Student: What is the target, and where does the binder sit?

Tutor: It is bacterial coenzyme PQQ synthesis protein D, possibly just one domain of it. The binder, a nanobody, is modelled against a surface made of strands, neighbouring helices and connecting loops.

Student: I have the target sequence as: MPIRKQGIFVQDIGRETLLYSARERVFHVLNATAKFIWELCDGEHSIEDIEQAVRDNFSMTREYDIAGDVQRTLKFFISKGLLEN

The starting nanobody is: QVQLQESGGGLVQAGGSLRLSCAASGNISNIVAMGWYRQAPGKERELVAGIISSGSTVYADSVKGRFTISRDNAKNTVYLQMNSLKPEDTAVYYCAVLKYSDGLTGVDKEYWGQGTQVTVSS

Computed backbone of the complex, before any changes:
């Protein structure tokens, strides 16, 4: 169950979301779908739960590999040190 | 691909000023943020300042009030005005550009310049 690290500042700026990690000393920019996934990294959602939530809220777009996009996004968060463990 | 050309580094006395520039060229569509990082010897690379496509900015605490980031959208160029320089600001300064990845979720893909040395002597 993915869990956001503490100390990650979130600021919505128009259609984009800024994540700033003072500890990692970097910032990242997320679109609306990536922000949606980020908010579900609360320790209460499995990866499958996150995939289903994305399908339920963003399935109106064309042919996307939602499972692949979610997994890629979670790997991005892990690789940038934004998630616990 | 995105190519980044930094300029404006050099040697300056403490209390002095420098202005860094970074011009982006190549595949510059969908740039969502530009910024500056720095790395001093024996330290990890750290964010100095960033500017996102909306014009909003972020600064490291250590440079607030002394450094100002700005962007010329017509030239795809980002600037860092560095005032009241301290020896602790000595580092290689890297320009960075962020673009969204392809797909439904947009997370950043990073492109980096070669770096420009800033040395602040007392």

Tutor: Numbering runs sequentially along each chain, with no antibody scheme. Every structure and binding change here is computed rather than measured. Each candidate is compared with the template, the best design so far.

Student: What is the verdict on changing the binder's isoleucine 52 to valine, in CDR2?

Tutor: Favourable; predicted binding goes up, and this becomes the template. The smaller side chain still touches target Ile13. Elsewhere, binder Val107 reaches target Thr73, while binder Ser53 loses its hydrogen bond to target Glu16. The trim may let the loops settle differently.

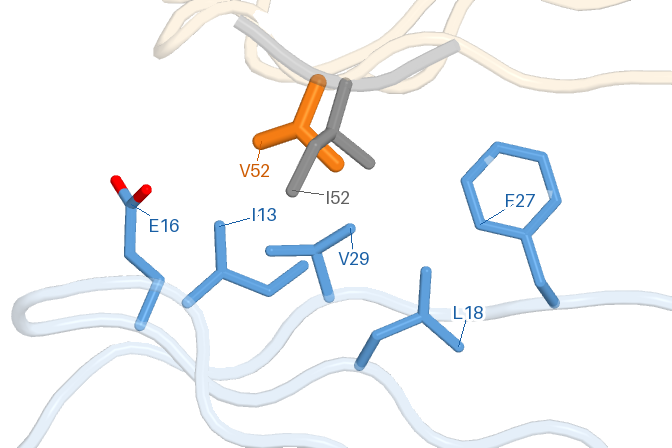
Isoleucine 52 to valine, with the old side chain gray, the new one orange, and target residues including Ile13 and Phe27 blue. Throughout, dashed lines are the polar contacts of just the one model drawn; the discussion ignores those that don't recur across predictions.

Student: Does binding survive valine 107 to alanine, in CDR3, intact?

Tutor: No, it is predicted to weaken, so valine stays. Valine lies against target Thr73 and Phe76, whereas alanine reaches only Phe76. Binder Leu104 also loses backbone hydrogen bonds to target Thr33 and Asp69, suggesting that valine's bulk helps seat the loop.

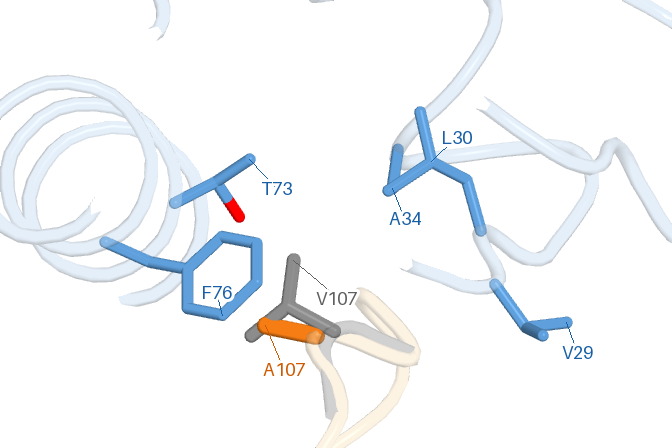
Valine 107 to alanine, with target Leu30, Thr73 and Phe76.

Student: Is leucine 98 to arginine with glutamate 110 to aspartate, both in CDR3, an improvement over the template?

Tutor: No, it is a large predicted step backward. In the template, Leu98 rests against target Phe27 and Glu110 forms a salt bridge with target Lys80. The candidate has no reliable placement, so its contacts are unknown. A charge at a hydrophobic contact could hurt, as could a shorter acid, but their effects cannot be separated.

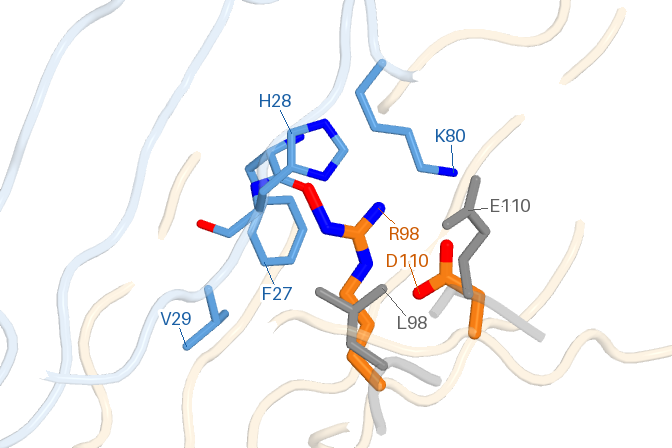
Leucine 98 to arginine and glutamate 110 to aspartate, with target Phe27 and Lys80.

Student: Is leucine 98 to isoleucine with glycine 106 to asparagine an upgrade or a downgrade?

Tutor: A predicted downgrade, leaving the template unchanged. Leu98 meets target Phe27, and the backbone of Gly106, in CDR3, hydrogen-bonds to target Asn31. Again the model cannot place the candidate confidently, and either edit could be responsible.

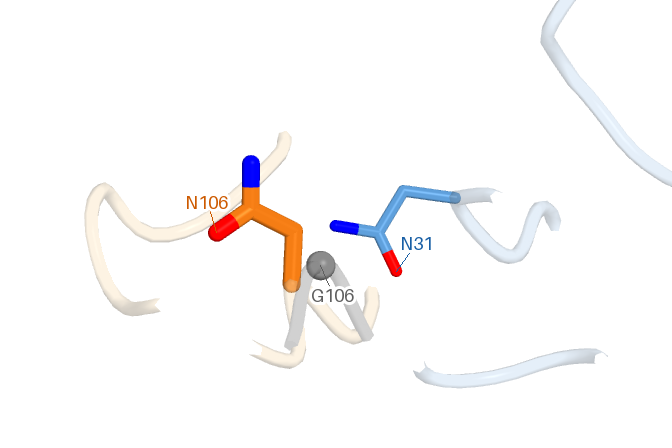
Glycine 106 to asparagine, with target Asn31.

Student: How would you judge serine 56 to phenylalanine, in CDR2, with threonine 105 to serine, in CDR3?

Tutor: Favourable; computed binding rises, and both edits enter the template. Ser56 touched only target Ile13, while the phenyl ring spreads across Gln11, Ile13 and Leu18. Ser105 gives up target Ala34 but keeps the Thr33 contact and Thr73 hydrogen bond. Binder Tyr59 gains a backbone hydrogen bond to target Tyr20, though binder Tyr100 loses its bond to Asn31. Covering hydrophobic surface plausibly helps, but this pair cannot assign the credit.

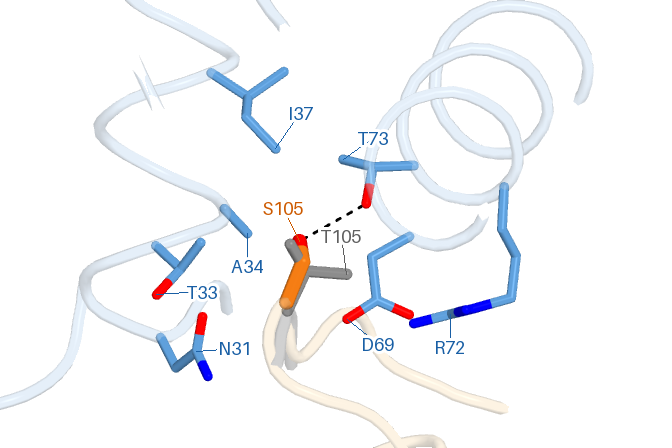
Threonine 105 to serine, with target Thr33, Ala34 and Thr73.

Student: Does binding hold with CDR3's leucine 104 to phenylalanine and serine 105 to threonine?

Tutor: Yes, it is predicted to stay about level, so the template stands. Leu104 touches target Thr33 and Tyr64; phenylalanine adds Val54, Phe58 and Met60, and trades a backbone hydrogen bond to Asp69 for one to Thr33. Thr105 adds target Ala34 and Ile37. The extra contacts bring no evident benefit.

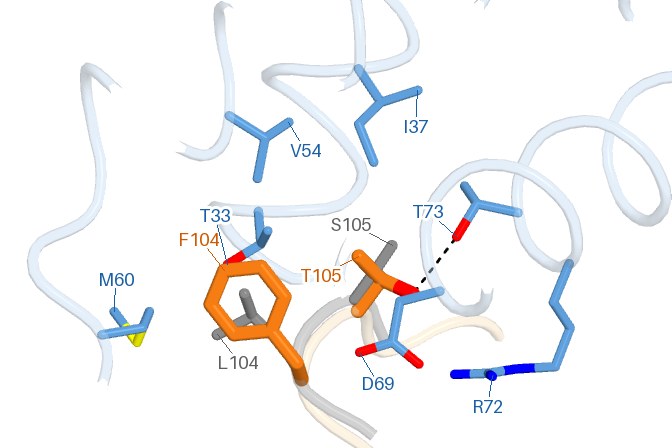
Leucine 104 to phenylalanine and serine 105 to threonine, with target Thr33, Ile37, Val54 and Met60.

Student: Does leucine 104 to phenylalanine alone improve on the template?

Tutor: No, the prediction is on par, and leucine stays. The backbone keeps its hydrogen bonds to target Asn31 and Asp69, and the ring adds Val54 and Phe58 to leucine's contacts. This patch seems to accept either hydrophobic side chain.

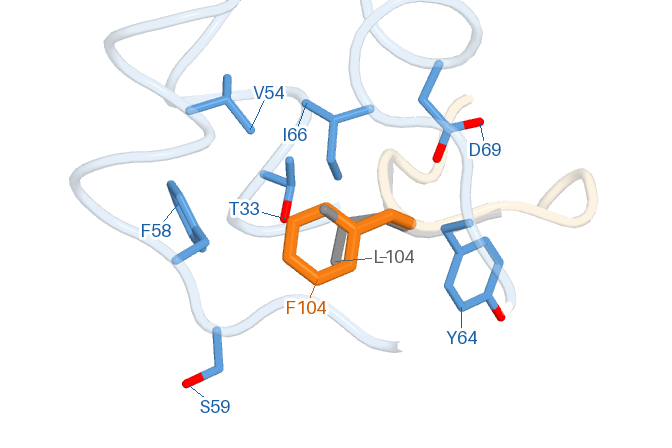
Leucine 104 to phenylalanine, with target Thr33, Val54, Phe58 and Tyr64.

Student: Upgrade or downgrade for valine 58 to alanine, in CDR2?

Tutor: A downgrade in predicted binding, so it is dropped. Both residues touch target Tyr20 and Phe27, so the contacts alone don't explain it. Presumably a lone methyl group covers those rings less fully.

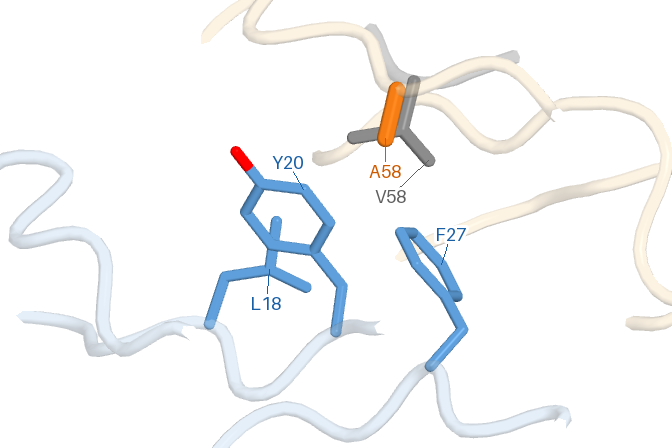
Valine 58 to alanine, with target Leu18, Tyr20 and Phe27.

Student: And your verdict on valine 58 to tryptophan?

Tutor: Unfavourable; predicted binding falls, and valine remains. Tryptophan keeps target Tyr20 but loses Phe27. Binder Tyr59 loses its bond to Tyr20, and the framework contacts rearrange around target Arg25 and Val26. With alanine also worse, I infer that this spot suits a medium-sized side chain.

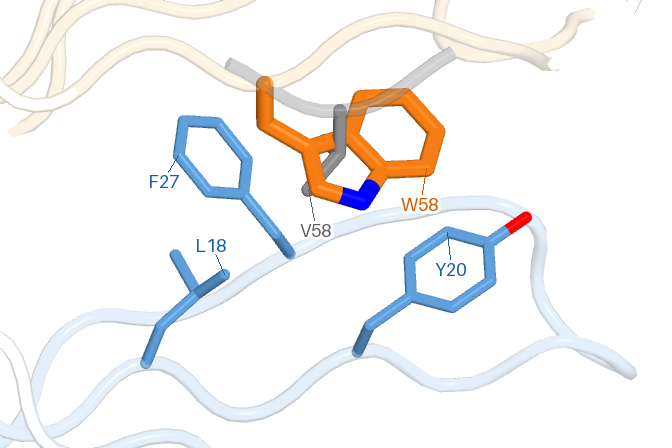
Valine 58 to tryptophan, with target Leu18, Tyr20 and Phe27.

Student: Does binding come through valine 107 to isoleucine intact?

Tutor: Yes, about the same in the model, so the template keeps valine. Here valine touches target Phe76, and isoleucine reaches Thr73 too. Given the alanine result, a branched hydrophobic side chain seems useful, with no reward for extra length.

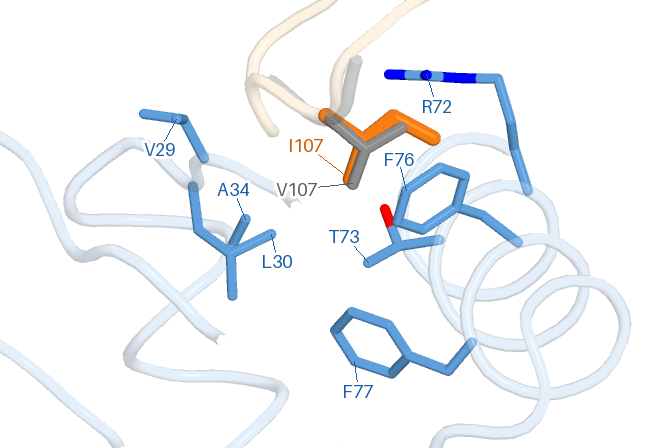
Valine 107 to isoleucine, with target Thr73 and Phe76.

Student: Is tyrosine 100 to leucine, in CDR3, an improvement?

Tutor: Yes, a large predicted improvement, and it becomes the template. Tyrosine touches target Glu16, Val29, Leu30 and Asn31; leucine keeps all but Asn31. Binder Asp108 gains a backbone-to-backbone hydrogen bond with target Val29. Perhaps the smaller side chain lets CDR3 lie more snugly along that strand.

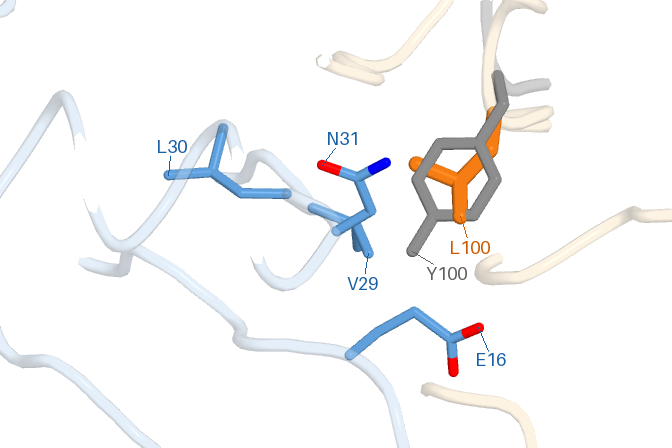
Tyrosine 100 to leucine, with target Glu16, Val29, Leu30 and Asn31.

Student: On this template, is leucine 104 to phenylalanine an upgrade or a downgrade?

Tutor: Neither; it is a predicted sideways move, and leucine stays. The ring exchanges target Met60 and Tyr64 for Val54, Phe58 and Ile66, and the backbone bond to Asp69 goes. Those to Asn31 and Thr33 persist, so the backbone may matter more than which hydrophobic group it carries.

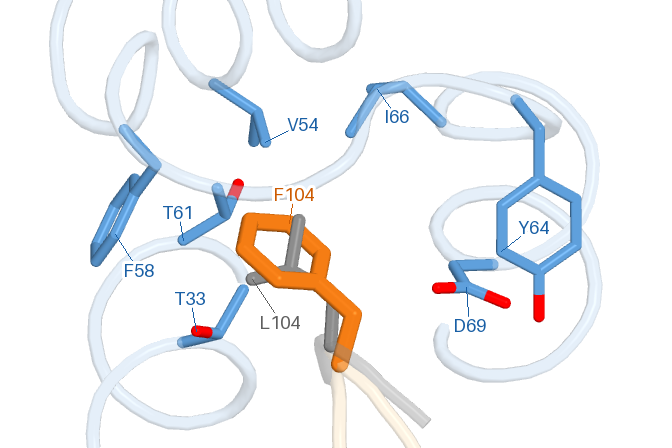
Leucine 104 to phenylalanine, with target Thr33, Val54, Phe58 and Ile66.

Student: How do you rate aspartate 108 to lysine, in CDR3?

Tutor: Very unfavourable; predicted binding drops sharply, so aspartate stays. It hydrogen-bonds to target His28 and the Val29 backbone, and lies against Phe76. The lysine candidate has no trustworthy docked position. A long, positive side chain probably cannot replace a compact hydrogen-bond acceptor here.

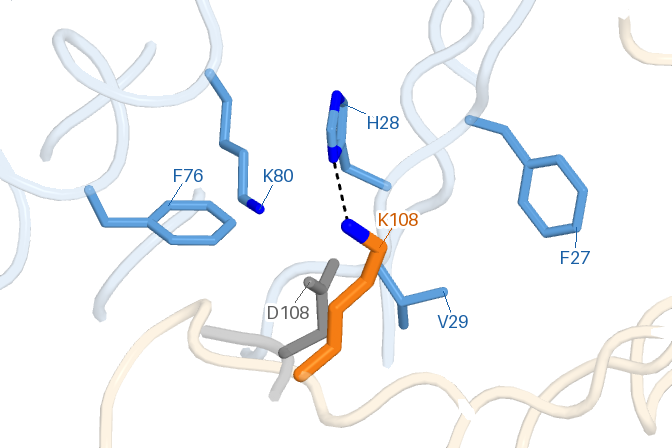
Aspartate 108 to lysine, with target His28, Val29, Phe76 and Lys80.

Student: Does binding withstand leucine 98 to aspartate?

Tutor: No, it weakens in the prediction, and leucine is kept. Leucine sits against target Phe27, which aspartate only grazes. Binder Leu47 and Tyr59 also lose their hold on target Tyr20. A short, charged group is probably a poor partner for that aromatic ring.

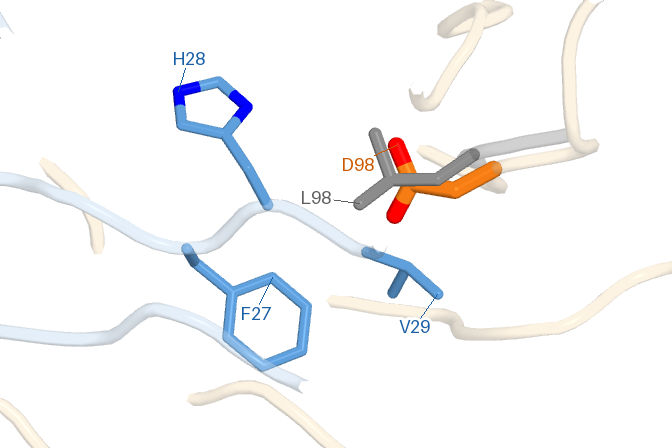
Leucine 98 to aspartate, with target Phe27, His28 and Val29.

Student: Does serine 105 to threonine alone beat the template?

Tutor: No, computed binding is on par, so serine stays. Both touch target Thr33 and hydrogen-bond to Thr73, though binder Leu104 loses its Met60 contact and Asp69 bond. The shared hydroxyl seems sufficient, which hints that Phe56 drove the earlier paired gain, although that template was different.

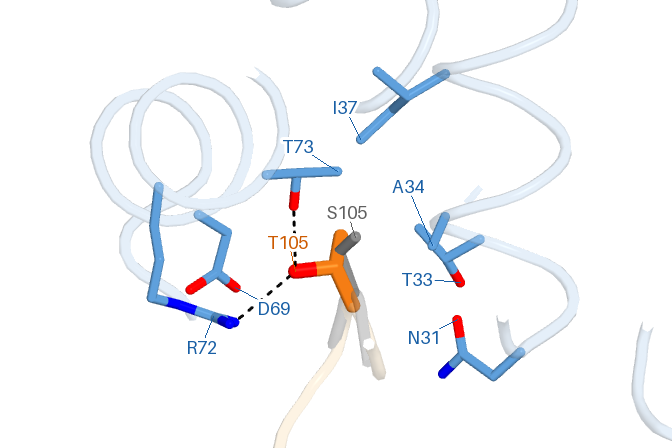
Serine 105 to threonine, with target Thr33, Ala34 and Thr73.

Student: Is glycine 106 to arginine a step up or down?

Tutor: A predicted step up, and it joins the template. The backbone hydrogen bonds to target Asn31 remain, and the new side chain lies against that same residue. No salt bridge appears, so added surface is a likelier explanation than charge. It also suggests that the earlier asparagine pair did not suffer simply from losing glycine.

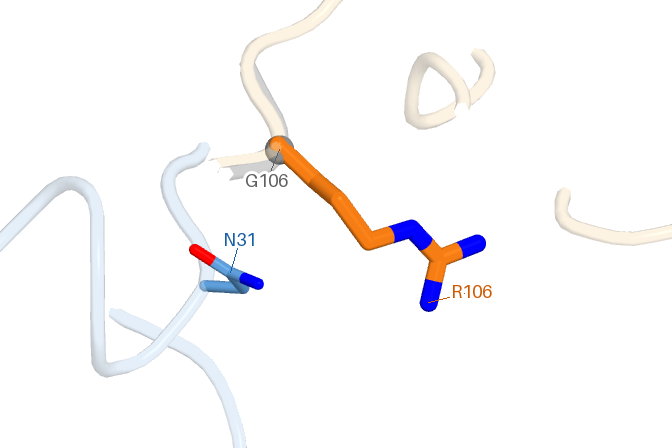
Glycine 106 to arginine, with target Asn31.

Student: What is the verdict on aspartate 102 to histidine with aspartate 108 to serine, both in CDR3?

Tutor: Unfavourable; predicted binding goes down, and neither is kept. Neither residue at 102 makes lasting contact with the target. Ser108 still hydrogen-bonds to target Val29 but loses His28 and Phe76, while binder Val52 and Val58 come away from target Phe27. That points toward position 108, though the pairing prevents certainty.

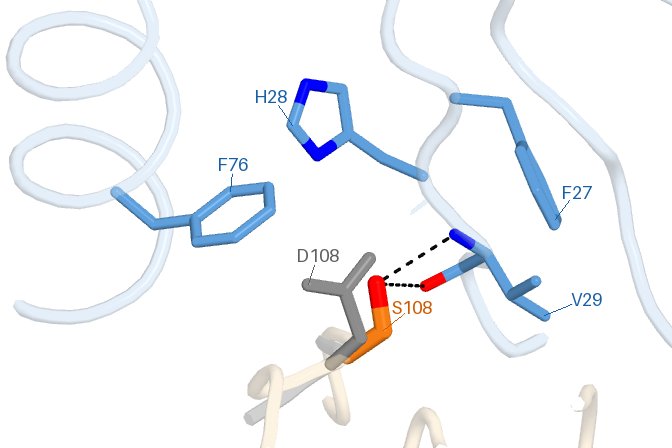
Aspartate 108 to serine, with target His28, Val29 and Phe76.

Student: Which design comes out best overall?

Tutor: The one carrying Val52, Phe56, Leu100, Ser105 and Arg106. Its interface is modelled confidently, and its predicted binding is far better than the start's.

Its sequence is: QVQLQESGGGLVQAGGSLRLSCAASGNISNIVAMGWYRQAPGKERELVAGIVSSGFTVYADSVKGRFTISRDNAKNTVYLQMNSLKPEDTAVYYCAVLKLSDGLSRVDKEYWGQGTQVTVSS

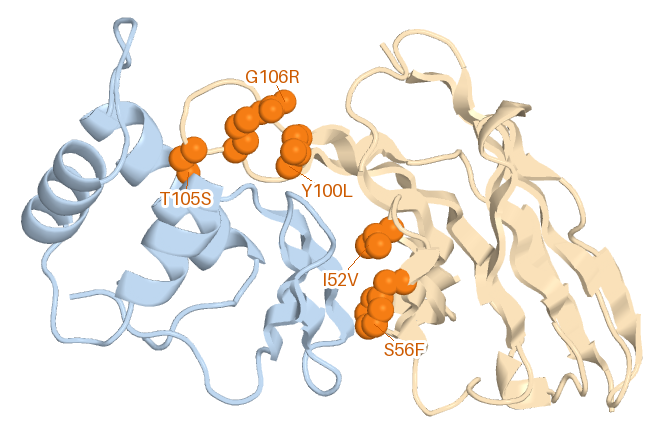
The final complex, with the target pale blue, the binder pale orange and side chains that differ from the start as orange spheres.

Student: So what does this target want from a binder?

Tutor: On the strands, the predictions favor well-fitted hydrophobic side chains. Binder Val52, Val58 and Leu98 gather around target Phe27, Phe56 covers target Ile13 and Leu18, and leucine suits position 100 far better than tyrosine, beside target Val29.

They also favor a CDR3 anchored by hydrogen bonds: the backbone at 104 and 106 to target Asn31, a serine or threonine hydroxyl at 105 to Thr73, and aspartate at 108 to His28 and Val29. Arginine is preferred over glycine at 106. Position 104 takes leucine or phenylalanine, and 107 valine or isoleucine against target Phe76. Binder Glu110 keeps its salt bridge to target Lys80, though its value is never isolated.

The predictions argue against charge at 98, lysine at 108, alanine at 58 or 107, and tryptophan at 58. Throughout, they favor a good fit over simply touching more target residues.